Reshaping a nanobody against a GTP cyclohydrolase II domain

The surface this nanobody covers is made of a few strands, the side of a helix, a short loop and the tail of the target sequence. It mixes hydrophobic side chains with polar groups and several positive charges. The target is a GTP cyclohydrolase II domain-containing protein from Moraxellaceae. Every structure here is a prediction, and every gain or loss in binding is a computer model's judgment of that structure, with nothing measured.

Target sequence: MTSPLVFRMAEGNLQTEFGKLKVTIYNDGQVEATVLQTLELNNTRPVHLRIQSTCITGHYFNSTECSCKEDSDSFQNYISANGNGLLILLNQEGRANGNVAHISSQKLKEDGATQDEAYLRLGFPKDSRDYSIVAKILANLGIKQCLLHSENERKLSTLQKHGISCITFKGK

Starting nanobody: QVQLQESGGGLVQPGGSLRLSCAASGSVSSLYEIGWYRQPPGKQREWVATILQDDVKLYADSVKGRFAISRDNAKNTVYLQMNDLKPEDTAVYYCNAMSRSRSSWGQGTQVTVSS

The predicted pose of the binder on its target:
């Protein structure tokens, strides 16, 4: 059995309000991921990890209905101060159902539906996100242990299924 | 700002034990993880063990089964129990504390394992 392939397509440095970070584009042949990481990454110790979906309403339109921008800023601040971290951004708007589904679901939620119910009523799965490219990227970087800034069980189980020792970090 | 003071280093024979202490003072309630690192002679500093705010404990492969990290919250102190010590464990041992926005290091304590 061969390991899943992922390719580093581009890399550069990015100046942010939290400091200089490295940005890399990965592609596994079907999915593209953007990775923001500390300039030094030491895979012999646990690596701080955040897996983020794109969120137009939160990041560009200042929605107060989610904390995704605040969580991203806090994570970048943490790894810039403490080192040894990466943020992996996936283009998975609306739980990978897309932005049309996400925005259409808002009206149903105003009328009392849960997010799950809203997607199901619109004809979408509750959640279409696939995190397998994250495991491929971590393997490519030689990362065996991570501290995940998320309590999402699907993220944890996907990484563990691919042999990554992953523990929820609760210092958020 | 957190200030860290290591203690407990010394000279020990192979197979022996030592217990290192890292006493934290200052803004200790904001600490999310505390770790032990070591710098062997002529080498770069390497990670040894970490204890998280929720008492999850992580170890480098080279020390698993021999070292144990623990915390006494009443004393704001983190310990590293080092058993079955080997000459390759010889190093200056540093503790490191991480908060949301800062990383703090102690001054280090020397551990020497030799016959």
């Amino acid at each position: 059995m061969t390991s899943p392939l992922v390719f580093r397509m581009a890399e550069g440095n990015l100046q942010t309000e939290f400091g200089k970070l490295k940005v890399t584009i990965y592609n596994d042949g079907q999915v593209e991921a953007t990775v923001l990481q500390t300039l030094e990454l030491n895979n012999t110790r646990p690596v701080h990890l955040r897996i983020q979906s794109t969120c137009i309403t939160g990041h560009y339109f200042n929605s107060t209905e989610c904390s995704c921008k605040e969580d991203s800023d806090s994570f970048q601040n943490y790894i810039s101060a403490n080192g040894n971290g990466l943020l992996i951004l996936l283009n998975q708007e609306g739980r990978a159902n897309g932005n049309v589904a996400h925005i259409s679901s808002q009206k149903l939620k105003e009328d009392g539906a849960t997010q799950d119910e809203a997607y199901l009523r619109l004809g979408f799965p509750k959640d279409s996100r696939d995190y397998s490219i994250v495991a491929k990227i971590l393997a490519n970087l030689g990362i065996k242990q991570c501290l995940l800034h998320s309590e999402n069980e699907r993220k944890l189980s996907t990484l563990q299924k691919h042999g990554i020792s992953c523990i929820t970090f609760k210092g958020k | 700002q957190v200030q860290l003071q290591e203690s407990g280093g010394g000279l020990v024979q192979p197979g022996g034990s030592l217990r290192l202490s890292c006493a934290a003072s200052g803004s200790v309630s904001s600490l999310y993880e505390i770790g032990w690192y070591r710098q062997p002679p002529g080498k770069q500093r390497e990670w040894v063990a970490t204890i998280l705010q929720d008492d999850v404990k992580l170890y480098a492969d080279s020390v698993k089964g021999r070292f144990a990290i623990s915390r006494d919250n009443a004393k704001n102190t983190v310990y590293l129990q080092m058993n079955d010590l080997k000459p390759e464990d010889t190093a200056v041992y540093y503790c490191n504390a991480m908060s949301r926005s800062r990383s703090s290091w102690g001054q280090g304590t020397q551990v020497t394992v030799s016959s």

Residues are numbered sequentially along each chain, with no antibody numbering scheme. At the start, the binder's CDR1 meets target H48, Y78, F169 and G171. CDR2 lies over target P46, L147, I167 and F169, CDR3 reaches N82 and K172, and the framework residues Y37 and W47 meet the target loop at R45 and P46. Each step applies one or more changes to the working design, the best so far.

The first step, D54→Y in CDR2, is predicted to be strongly deleterious. The original aspartate only grazes target K170, and with tyrosine the model cannot place the binder reliably. Losing a negative charge near a lysine could matter, as could adding a bulky ring.

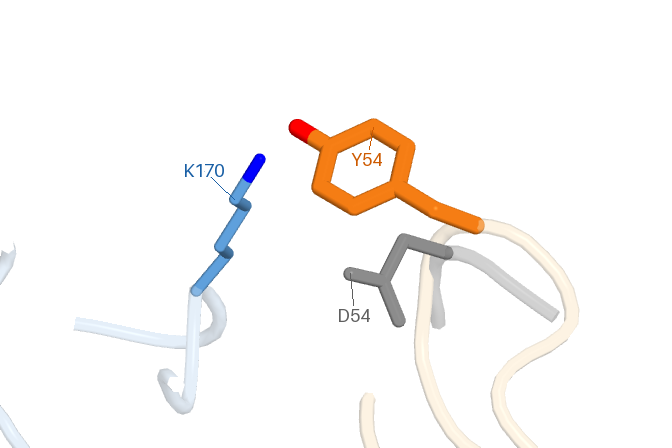
D54→Y near target K170, with the variant laid onto the earlier pose, the old side chain gray, the new one orange and target residues blue. Dashes in these pictures mark polar contacts in a single prediction; a bond that most other predictions lack is treated as absent in the text.

E33→Q + S99→T + S101→F scores far below the working design. In CDR1, E33 was hydrogen bonded to target H48 and Y78. In CDR3, the backbone of S99 bonded to target N82, while S101 brushed N77 and A81. The variant has no dependable binding arrangement to inspect, and any of these changes could be responsible.

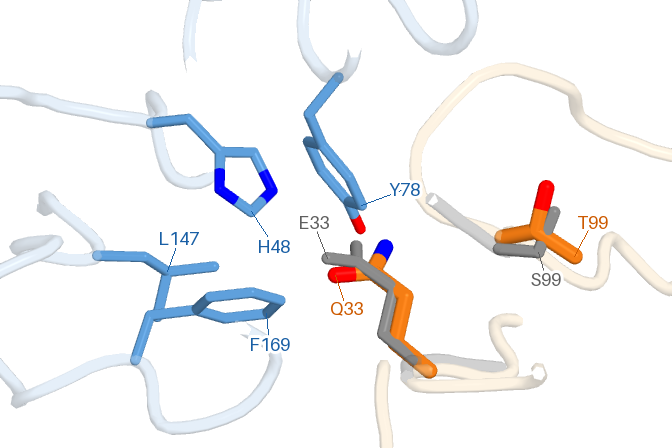
E33→Q and S99→T laid onto the earlier pose, with target H48, Y78, L147 and F169.

The calculation disfavors D54→N. The asparagine makes a faint contact with target T168 in place of the aspartate's with K170, and binder Y32 gains contact with K172, including a hydrogen bond to its backbone. Asparagine is about the size of aspartate but uncharged, which suggests that the charge is useful here and that tyrosine's bulk added to the earlier penalty.

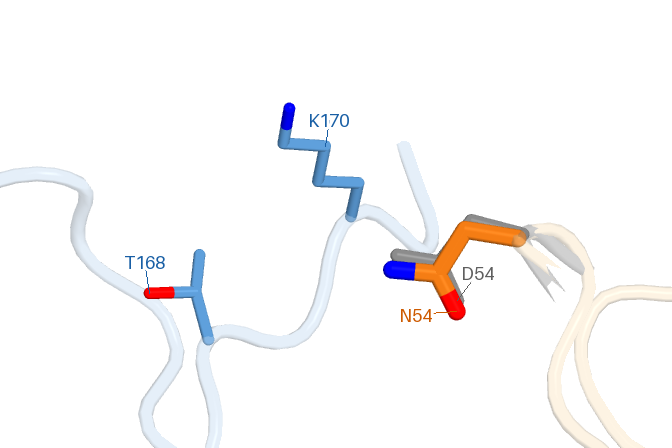
D54→N beside target T168 and K170.

L52→H + D54→Y + S99→A is far inferior by the score, and the model settles on no trustworthy complex. Binder L52 had rested against target L147 and F169, a greasy patch that may suit histidine poorly. However, D54→Y does comparable damage alone, so this step says little about the other two changes.

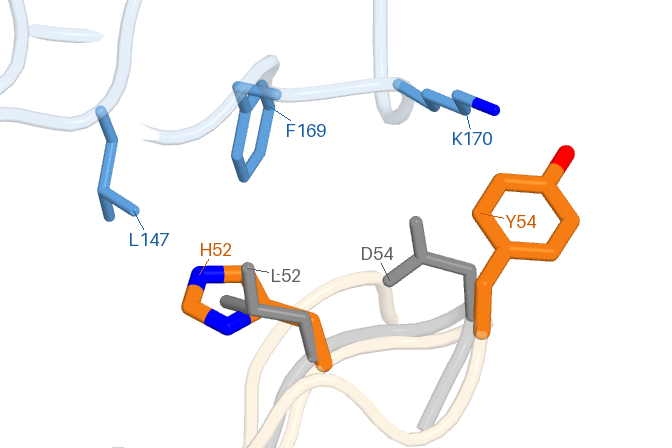
L52→H and D54→Y laid onto the earlier pose, near target L147, F169 and K170.

V56→A + R100→E is predicted to be beneficial. In CDR2, alanine keeps the contact that valine made with target I167. In CDR3, R100 gives up its hydrogen bond to the backbone of target K172, and the glutamate only skims A81, N82 and K172. Elsewhere, binder Y32 gains contact with K172, W47 with Q145 and L52 with I167, although E33 loses its bond to Y78. A smaller residue at 56 may let its neighbors settle closer, and glutamate may suit the lysine-rich tail, but the two effects are not separated here. Both changes enter the working design.

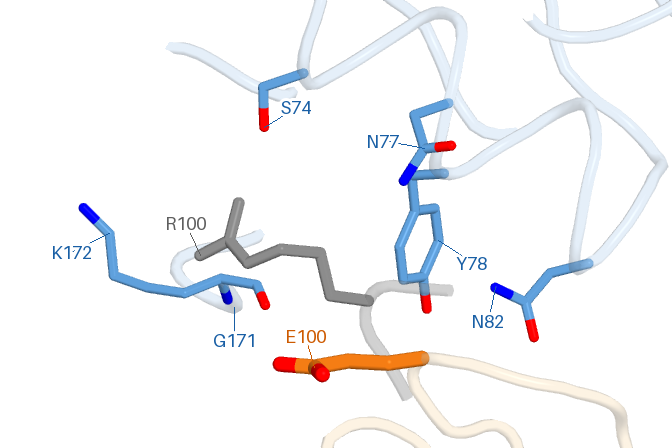
R100→E among target N77, Y78, N82 and K172.

L58→M, in CDR2, is predicted to be neutral. Leucine contacts target P46, S165 and I167, whereas the flexible methionine keeps P46 and I167 and trades S165 for Q145 and C166. Binder A56 meanwhile loses its contact with I167. This looks like an even exchange, and leucine stays.

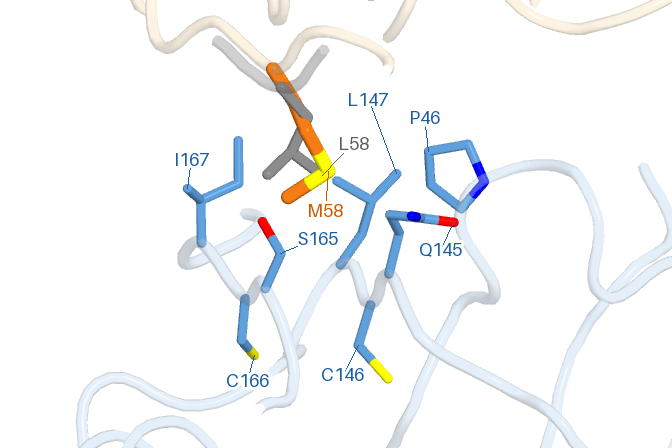
L58→M against target P46, Q145, S165, C166 and I167.

E100→K scores level with the working design. Lysine lies against target K172, where glutamate made only glancing contact. Since reversing the charge makes so little difference, attraction to the target's tail is an unlikely explanation for the earlier gain. E100 is retained.

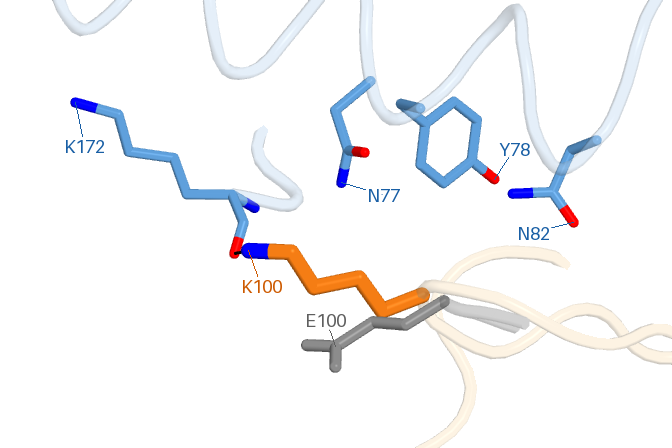
E100→K near target N77, Y78, N82 and K172.

L52→F is strongly disfavored by the calculation. The leucine nestles against target L147, I167 and F169, and with phenylalanine the predicted placement becomes unreliable. Both side chains are hydrophobic, so shape is the likely problem: a rigid ring may not fit where a branched leucine does.

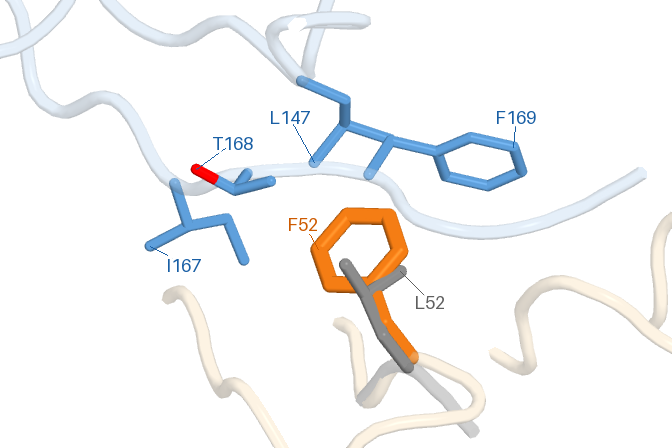
L52→F laid onto the earlier pose, beside target L147, I167 and F169.

L58→M + S99→T + E100→R comes out neutral by the score and is not kept. Methionine shifts its contacts as before, again at the expense of the one between binder A56 and target I167. T99 preserves the backbone bond to target N82, and R100 restores the bond to the backbone of K172. Binder E33 regains Y78, and the backbone of S103 bonds to N82, so extra hydrogen bonds do not guarantee a better prediction. Threonine is tolerated at 99 in this setting, which shifts suspicion for the second step toward E33→Q or S101→F.

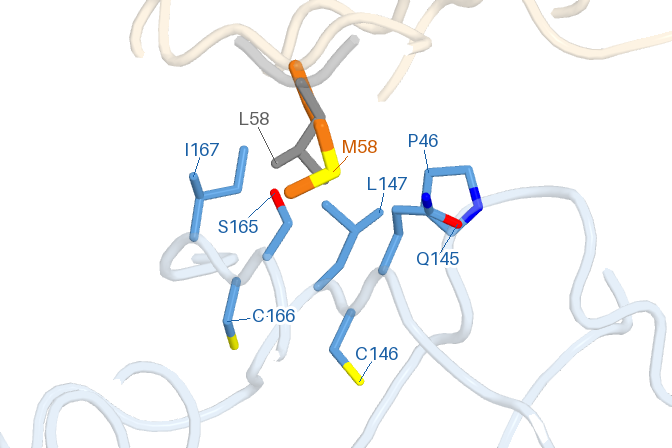
L58→M with target P46, Q145, S165, C166 and I167.

S103→P, in CDR3, scores above the working design and is carried forward. Serine had only a slight contact with target N82, and proline is similarly peripheral, brushing A81 and N82. Farther away, binder E33 recovers its hydrogen bond to target Y78. The local contacts hardly explain the gain, but proline restricts the backbone and may hold the loop in a useful shape.

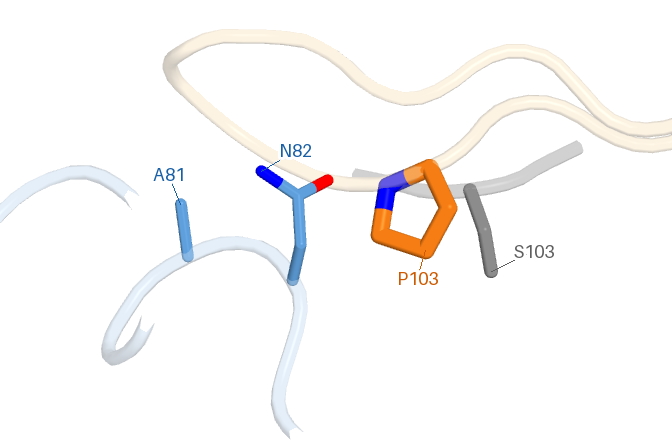
S103→P next to target A81 and N82.

For E33→G + S99→D, the prediction is strongly deleterious, with no credible docked structure. Glycine removes a side chain that bonded to target H48 and Y78 and leaned on L147. Aspartate adds a charge at the position whose backbone bonds to N82. Both variants that replace E33 fare very badly, which suggests it is an anchor, although neither changes it alone.

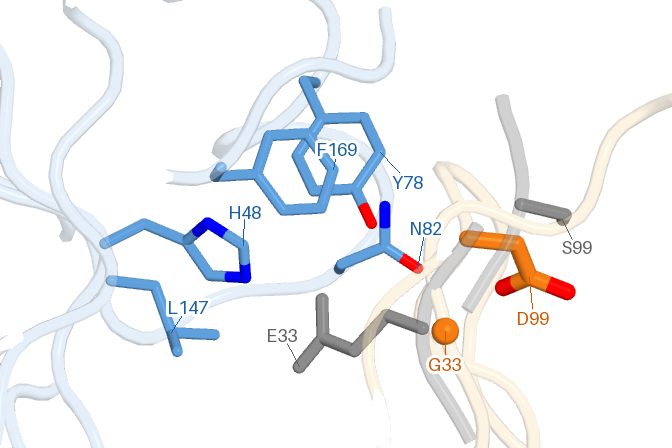
E33→G and S99→D laid onto the earlier pose, with target H48, Y78, N82, L147 and F169.

The calculation neither favors nor disfavors K57→M + L58→M + R102→K. In CDR2, M57 grazes target I167 as the lysine did, and M58 contacts P46, Q145 and I167 but not S165. In CDR3, K102 keeps a faint contact with target A81 and drops the one with N82. Binder P103 settles against N82, while E33 loses L147 and A56 loses I167. These shifts appear to cancel, and the working design stands.

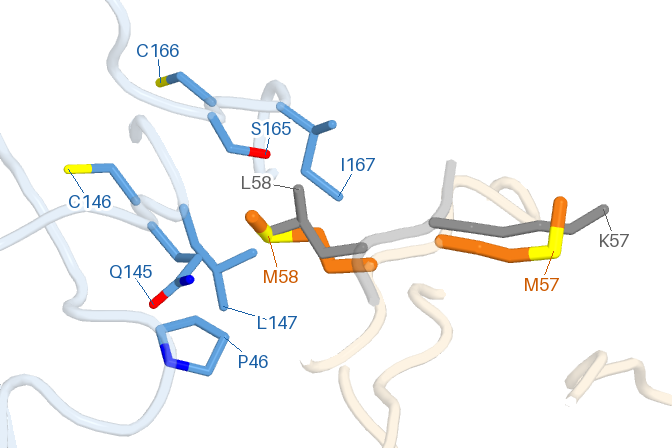
K57→M and L58→M near target P46, Q145, S165 and I167.

L58→M alone, now alongside P103, is again predicted to be neutral. Methionine keeps leucine's partners, target P46, S165 and I167, and adds Q145 and C166. As in the previous step, binder P103 gains N82 while E33 loses L147 and A56 loses I167. Wider reach at one position seems to be paid for at others, and the change is set aside.

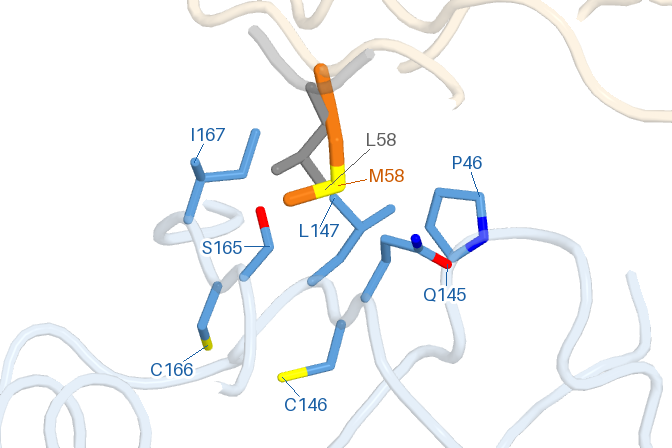
L58→M across target P46, Q145, S165, C166 and I167.

A56→V + K57→D is inferior by the score. Valine still contacts target I167, but aspartate lacks even the lysine's light touch on it. The backbone of binder E100 gains a bond to target N77, while E33 loses L147, Y37 loses R45 and W47 loses Q145. That last contact first appeared when alanine came in, consistent with a small residue at 56 helping the framework approach, though D57 could equally be the cause.

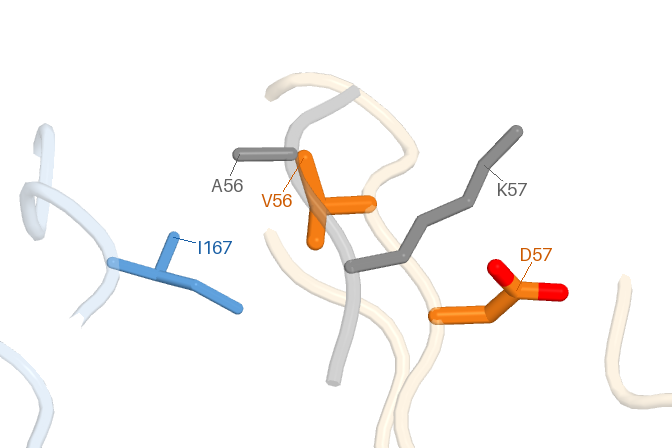
A56→V and K57→D beside target I167.

Q53→G + K57→M + L58→M is favored by the calculation and becomes the working design. In CDR2, Q53 had brushed target G171, and glycine makes no lasting contact. M57 grazes I167, and M58 trades S165 for Q145 and C166. Binder Y32 now lies against target K170 and bonds to its backbone, and E33 gains F169, while both E33 and L52 lose L147. The methionines were neutral in earlier variants, so glycine may be making room or letting the loop bend, but it is never tested alone.

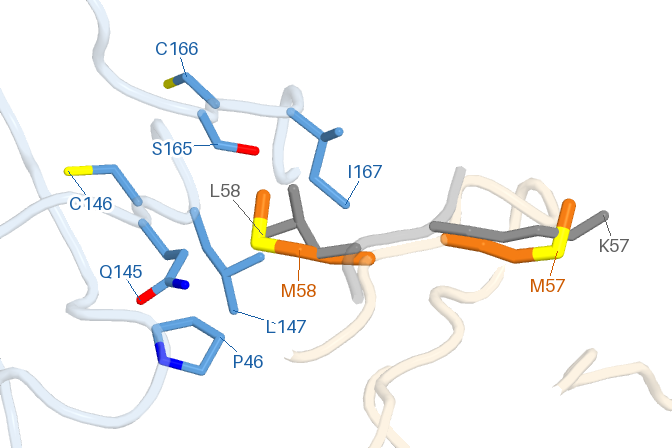
K57→M and L58→M with target P46, Q145, C166 and I167.

This is the best design overall, carrying Q53→G + V56→A + K57→M + L58→M + R100→E + S103→P. It scores far above the start, and the model is confident in its interface, where binder D54 forms a salt bridge with target K170 and the backbone of E100 bonds to N77.

Final nanobody: QVQLQESGGGLVQPGGSLRLSCAASGSVSSLYEIGWYRQPPGKQREWVATILGDDAMMYADSVKGRFAISRDNAKNTVYLQMNDLKPEDTAVYYCNAMSESRPSWGQGTQVTVSS

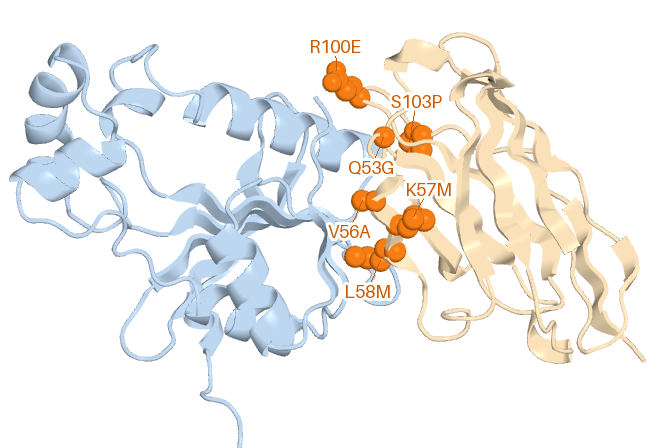
The final complex, with the target pale blue, the binder pale orange and the side chains that differ from the start shown as orange spheres.

The predictions favor a binder that meets this target's hydrophobic strands with aliphatic side chains: leucine at 52 against target I167 and F169, and leucine or methionine at 58 against P46 and I167. Around them, binder Y32 covers target F169 through G171, and W47 covers R45, P46 and Q145. The polar anchors appear to be glutamate at 33 for target H48 and Y78, and aspartate at 54 for K170. Target N82 is met by binder M98 and the backbone at 99, where serine or threonine serves.

Proline is favored at 103, and small residues at 53 and 56 belong to favored combinations, while position 100 accepts either charge. The calculation argues against aromatic rings at 52 or 54 and against removing the charge at 54. More tentatively, it also argues against replacing E33 or pairing valine at 56 with aspartate at 57.